Scientist: An exposed isoleucine sits at the center of this site on chromosome segregation in meiosis protein 2, from Eremothecium gossypii.

The target sequence is: MYIRVLEKLTDTALSAHLISIYRDYLPTQGTSLPKVVYIDCKNSFPIRTFHAHLATAPSALSVTSEQIMENVRVVVCLDLTELRKAIQTLSHSLAVERASSKETDPSSTSTTFVILCGLDAMYRATHLVDHLLAHQQLNDSLLRLRILAAEQESGALQTDILLPRAEFPRAASTLLYKEASNSTHPIKKPRSSWYGSGNMLGDYIIKFYTD

The starting minibinder is: MSKRKSKKELLKEIKEAKKKAEDKLKDNPEMLKNTKKTLDDLEELLKEGSRMIVQFQISTIKVLLN

How do they meet?

Colleague: Every structure and outcome here is computed by scoring modelled interfaces, with nothing measured. Binder L42, L45, I53 and Q57, from the second and third helices, surround that isoleucine, target I47. Nearby, the target offers nonpolar M69, V74 and L78, and polar N43, R48, H51 and E66. Mutations are always in the binder, and the residues they touch are the target's.

Scientist: The first candidate is S50H/I53F. Loop residue S50 hydrogen-bonds to H51, while I53, in helix 3, touches I47, H51 and M69. What happens?

Colleague: It scores far above the start and becomes the current lead. The pose shifts. H50 keeps the H51 bond, reaches S65, E66 and M69, and bonds to E66 through its backbone. F53 meets I47, M69 and V74. The larger side chains probably fill the interface better, though their contributions cannot be separated.

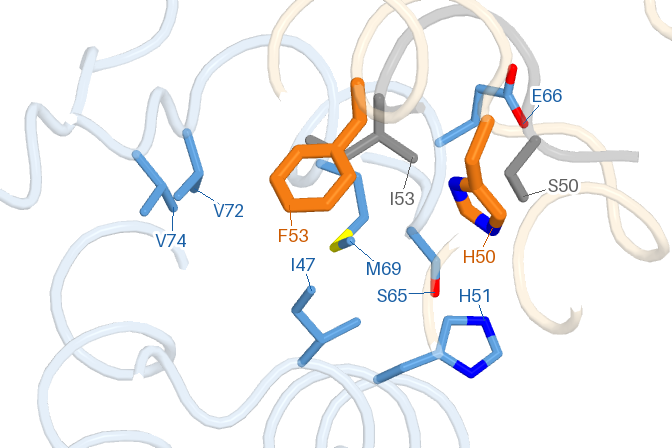
I53F and S50H near target I47, H51, E66 and M69, with the old binder laid onto the new pose, old side chains gray, new ones orange and target residues blue. Here and below, any dashes link polar atoms that lie close in one sampled model; the text follows the consensus of the predictions, so the two can differ.

Scientist: What about T38Q/F56Y? T38, in helix 2, bonds to the N43 backbone, and F56, in helix 3, rests against R73.

Colleague: Predicted binding is reduced. Q38 bonds to the backbones of N43 and F45, and Y56 bonds to R73, but binder D41 loses its salt bridge with R48. The added hydrogen bonds may not repay that loss.

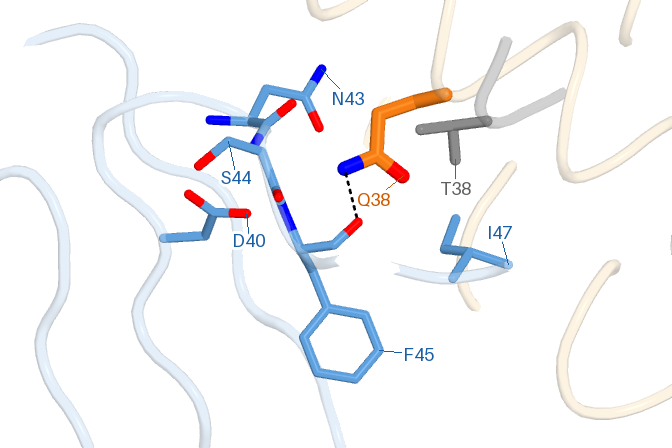
T38Q beside target N43, F45 and I47.

Scientist: In L42A/E48S/H50N/F53I, L42 covers I47, E48 and H50 bond to H51, and F53 spans I47, M69 and V74. How does it fare?

Colleague: It is a large predicted loss. A42 and S48 make no lasting contact, N50 keeps only H51, and I53 touches I47, F50 and M69. Shrinking four side chains together probably leaves too little packing.

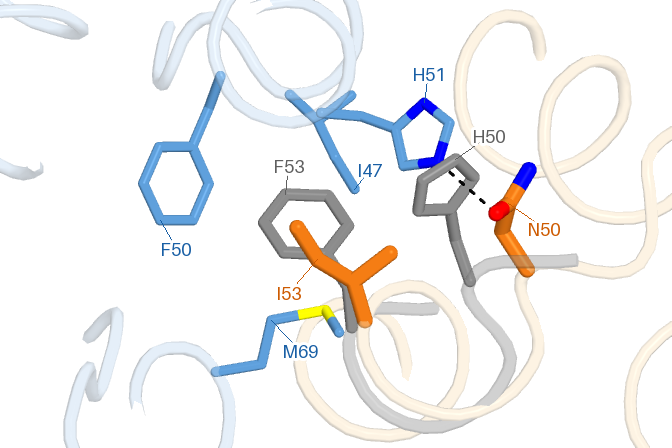
F53I and H50N near target I47, F50, H51 and M69, with the old binder overlaid on the new pose.

Scientist: And T38S/F56K, replacing the partners of the N43 backbone and R73?

Colleague: That scores far below the current lead. S38 still bonds to N43, while K56 leaves R73 for the E70 backbone. Binder D41 loses its salt bridge and H50 its packing against S65 and E66, so the cost may extend beyond the missing ring.

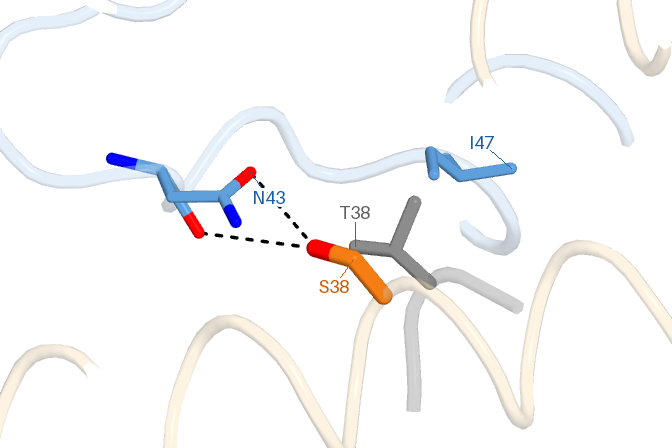
T38S with target N43 and I47.

Scientist: Next is T35Y/H50L/F56W/L64M. T35 bonds to N43 and H50 to H51, while F56 touches R73 and L64 touches L78.

Colleague: It is computed to be strongly unfavorable. Y35 and L50 keep contact but lose their hydrogen bonds, W56 adds V74, and M64 moves to V76. Trading polar bonds for bulk may suit these edges poorly.

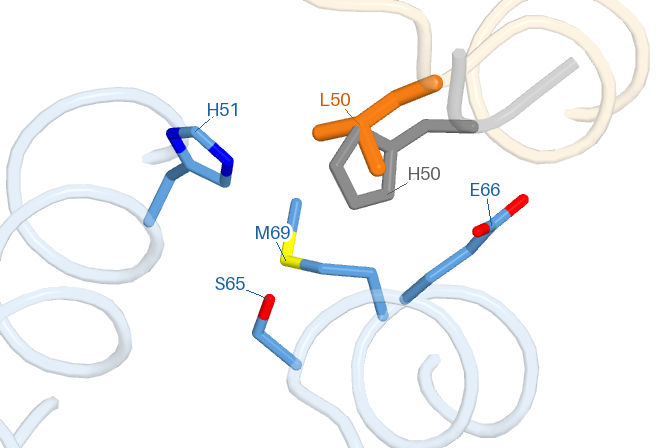
H50L among target H51, S65, E66 and M69.

Scientist: What of E44D/M52K/F53V/T60F? E44 grazes R48, M52 lies against E70, F53 covers the I47 patch, and T60 bonds to the V74 backbone.

Colleague: It is far inferior by the score. No reliable pose emerges, so contacts cannot explain the result.

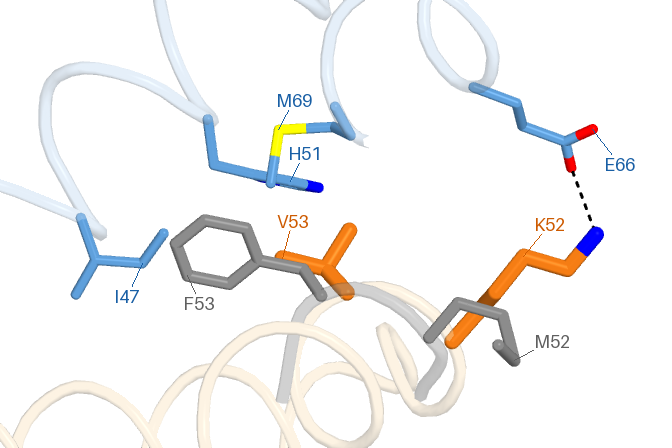
F53V and M52K near target I47, H51, E66 and M69, with the old binder overlaid on the new pose.

Scientist: Then R4H/D41A/H50K/R51V? R4 has no stable partner, D41 pairs with R48, H50 lies between H51 and E66, and R51 brushes E66.

Colleague: Predicted binding is greatly reduced. H4 and V51 sit free. K50 gains a salt bridge to E66 but drops the H51 bond, and A41 cannot pair with R48. The lost polar contacts plausibly outweigh the new one.

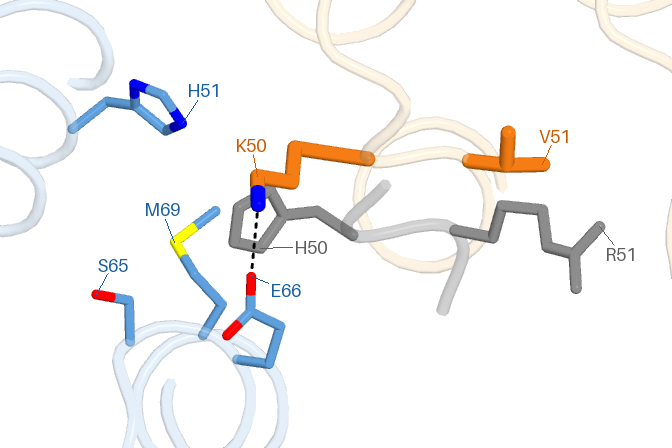
H50K and R51V near target H51, E66 and M69.

Scientist: T38S/T60V changes the threonines that bond to the backbones of N43 and V74. What is the result?

Colleague: A predicted loss. In a shifted pose, S38 only skims N43 and I47. V60 touches V74 but lacks the hydroxyl needed to bond to it, which may be part of the cost.

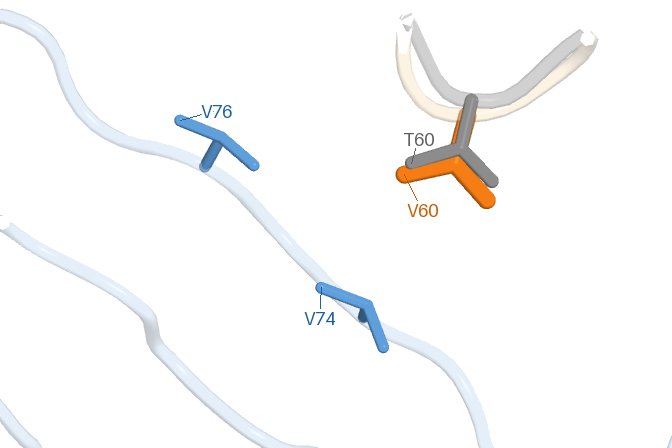
T60V by target V74 and V76, with the old binder overlaid on the new pose.

Scientist: How about M52R/F56K, where M52 contacts E70 and F56 contacts R73?

Colleague: The pair scores far below the current lead. R52 forms a salt bridge with E70, and K56 bonds to the backbones of M69 and V72. However, binder D41 loses its bridge and H50 its H51 bond, and the new charges apparently fail to compensate.

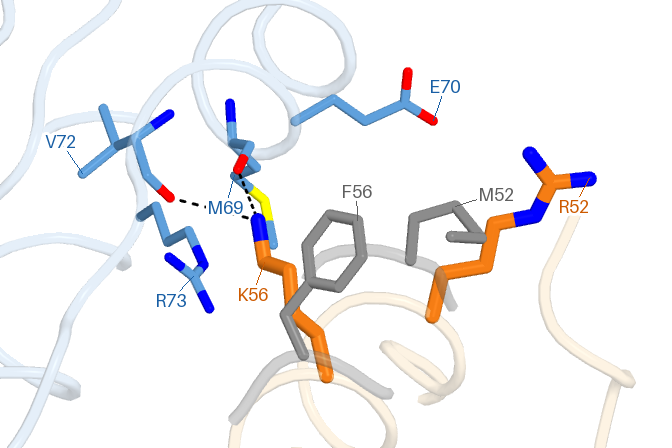
F56K and M52R with target M69, E70, V72 and R73.

Scientist: T38S/M52R/F56K/Q57F changes those same partners of E70 and R73, plus T38 at N43 and Q57, which leans on V74. What follows?

Colleague: Predicted binding is improved, and this becomes the current lead. F57 settles against target F45, I47 and F50. R52 and K56 bond as in the previous candidate, and S38 hardly engages. Since the other three mutations have appeared in losing candidates, burying a ring in this aromatic, nonpolar patch is the likeliest cause, though Q57F is not isolated.

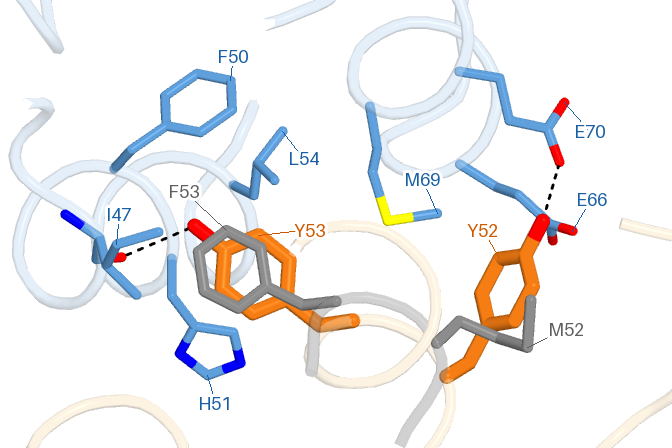
F53Y and M52Y near target I47, F50, M69 and E70, with the old binder overlaid on the new pose.

Scientist: One candidate actually comes just before that one, and is compared with the earlier S50H/I53F lead: M52Y/F53Y. There M52 touches E70, and F53 touches I47, M69 and V74. How does it do?

Colleague: Predicted binding is essentially unchanged, so it is not carried forward. The pose shifts, Y52 bonds to E70, and Y53 bonds to the I47 backbone while reaching F50, H51 and L54. Lost salt bridges from binder E30 and D41 may offset these gains. The current lead from here on is the one that adds T38S/M52R/F56K/Q57F.

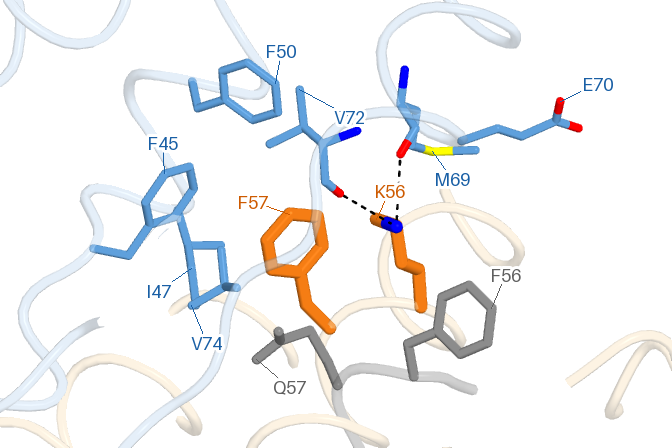
Q57F and F56K with target F45, I47, F50, M69 and V72.

Scientist: K3P/N28H alters two loops. K3 has no stable partner, and N28 just reaches L78. Does anything change?

Colleague: There is a slight predicted gain, making this the current lead. P3 stays free while H28 rests on L78, so a little more cover for that leucine is a plausible reason.

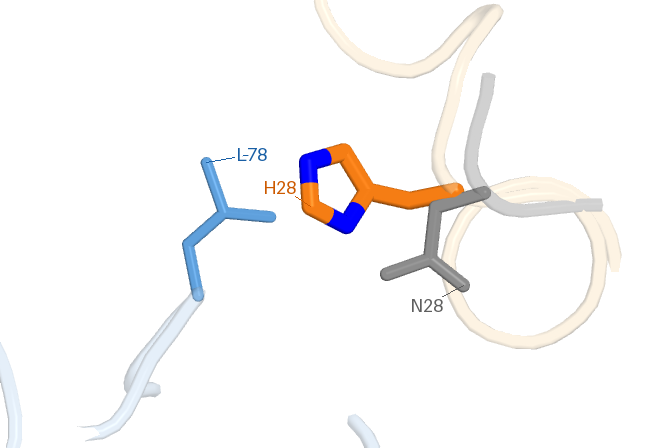
N28H beside target L78.

Scientist: And M31V/T35H/H50D/F53T? M31 spans K42, N43, V76 and L78, and T35 and H50 bond to N43 and H51. F53 now touches I47, F50, H51, L54 and M69.

Colleague: It is computed to be highly unfavorable. H35 and D50 keep the bonds, but V31 retains only K42, and T53 only H51 and M69. Lost hydrophobic packing probably dominates.

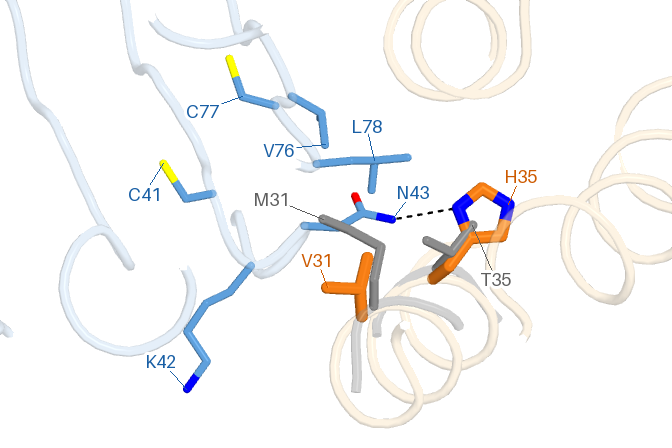
M31V and T35H near target K42, N43, V76 and L78.

Scientist: Consider H50N/R52M/F53I/F57H. H50 bonds to H51, R52 now pairs with E66, and both phenylalanines cover I47 and F50.

Colleague: It scores about level with the current lead, which stays. N50 keeps the bond, M52 brushes M69, I53 holds I47, H51 and M69, and H57 holds F45, I47 and V74. A nonpolar residue at 53 and a ring at 57 may preserve enough packing.

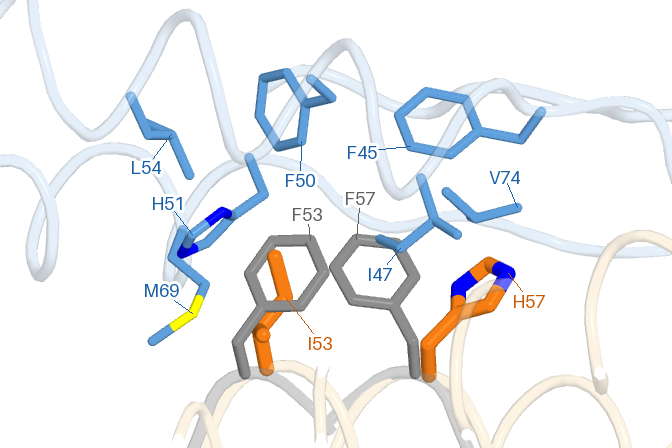
F53I and F57H among target F45, I47, F50, M69 and V74.

Scientist: What about K7E/H28Y/H50S/K62Q? Neither lysine engages the target, H28 touches L78, and H50 bonds to H51.

Colleague: Predicted binding is about the same, so it is not kept. Y28 and S50 make the same contacts as their predecessors, and E7 and Q62 remain free, which likely explains the tie.

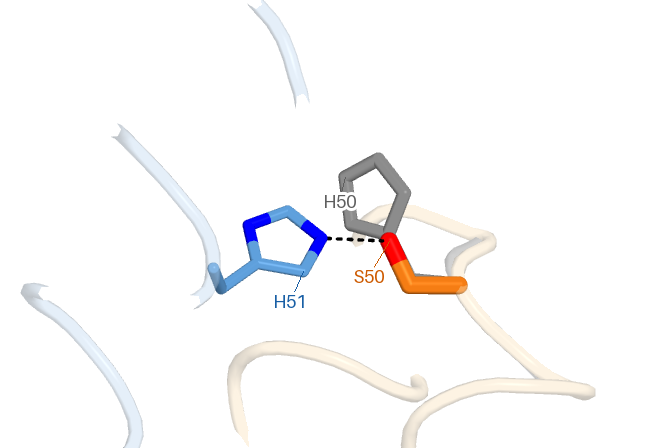
H50S next to target H51.

Scientist: In K24I/K56V, K24 on helix 1 grazes L78, and K56 bonds to the backbones of M69 and V72. How does that score?

Colleague: Below the current lead. I24 has no lasting contact, and V56 scarcely reaches M69. Valine's side chain cannot donate hydrogen bonds, which probably matters in this lead, although lysine there does not guarantee a gain.

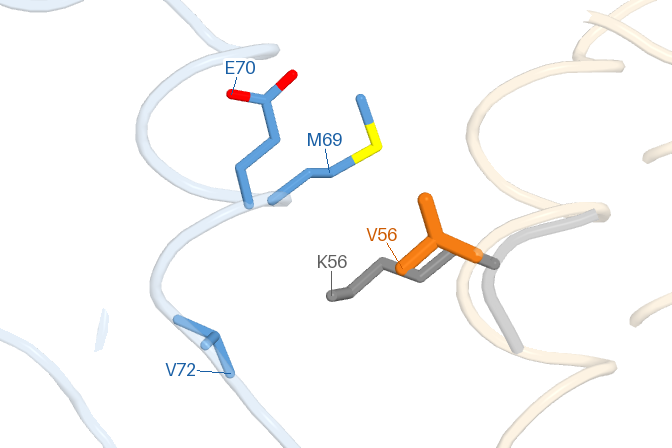
K56V near target M69, E70 and V72.

Scientist: And E48K/V63D? Binder E48 pairs with target R48, while V63 has no stable partner.

Colleague: It is computed to be roughly neutral, and the current lead stands. D63 stays free. K48 puts a like charge near R48, but binder D41 takes over the salt bridge, perhaps compensating.

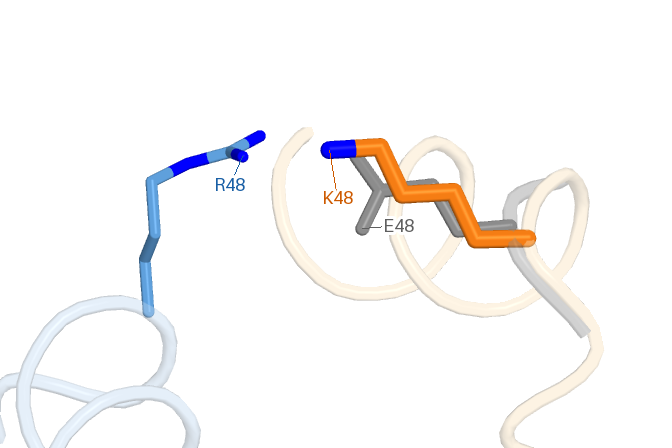
E48K beside target R48.

Scientist: What does S38Q/L45F do? S38 lightly contacts N43, F45 and I47, and binder L45 lies against R48 and H51.

Colleague: Predicted binding hardly changes. Q38 bonds to the backbones of target N43 and F45, and the new phenylalanine adds I47. Binder E48 loses its bridge and H50 its H51 bond, so the changes may cancel.

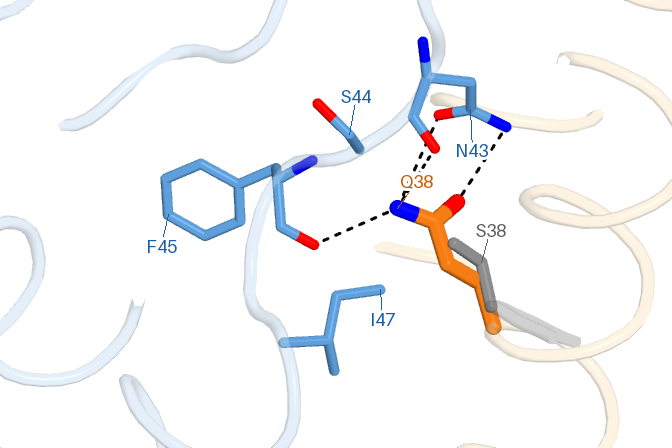
S38Q with target N43, F45 and I47.

Scientist: Which design is best overall?

Colleague: The one carrying K3P/N28H/T38S/S50H/M52R/I53F/F56K/Q57F. It scores far above the start, with a confidently predicted interface.

Its sequence is: MSPRKSKKELLKEIKEAKKKAEDKLKDHPEMLKNTKKSLDDLEELLKEGHRRFVQKFISTIKVLLN

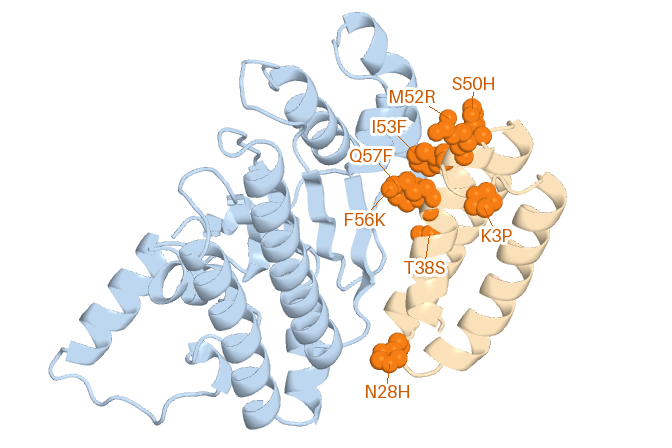
The final complex, with the target pale blue, the binder pale orange and side chains that differ from the start as orange spheres.

Scientist: So what does this target want from a binder?

Colleague: The predictions favor hydrophobic cover for target F45, I47, F50, M69 and V74, supplied by binder positions 53 and 57. Phenylalanine suits both, though isoleucine at 53 with histidine at 57 ties in one combination. A ring at 28, with M31 and L64, covers target L78.

Around that core, they favor hydrogen bonds from T35 to N43, from a residue such as histidine, asparagine or serine at 50 to H51, and, alongside F57, from K56 to the M69 and V72 backbones. They also favor keeping T60, and an acid at 41 or 48 for target R48. Combinations that shrink 53 to valine or threonine, 31 to valine or 42 to alanine score poorly, and extra polar contacts offer little predicted benefit when they merely displace existing ones.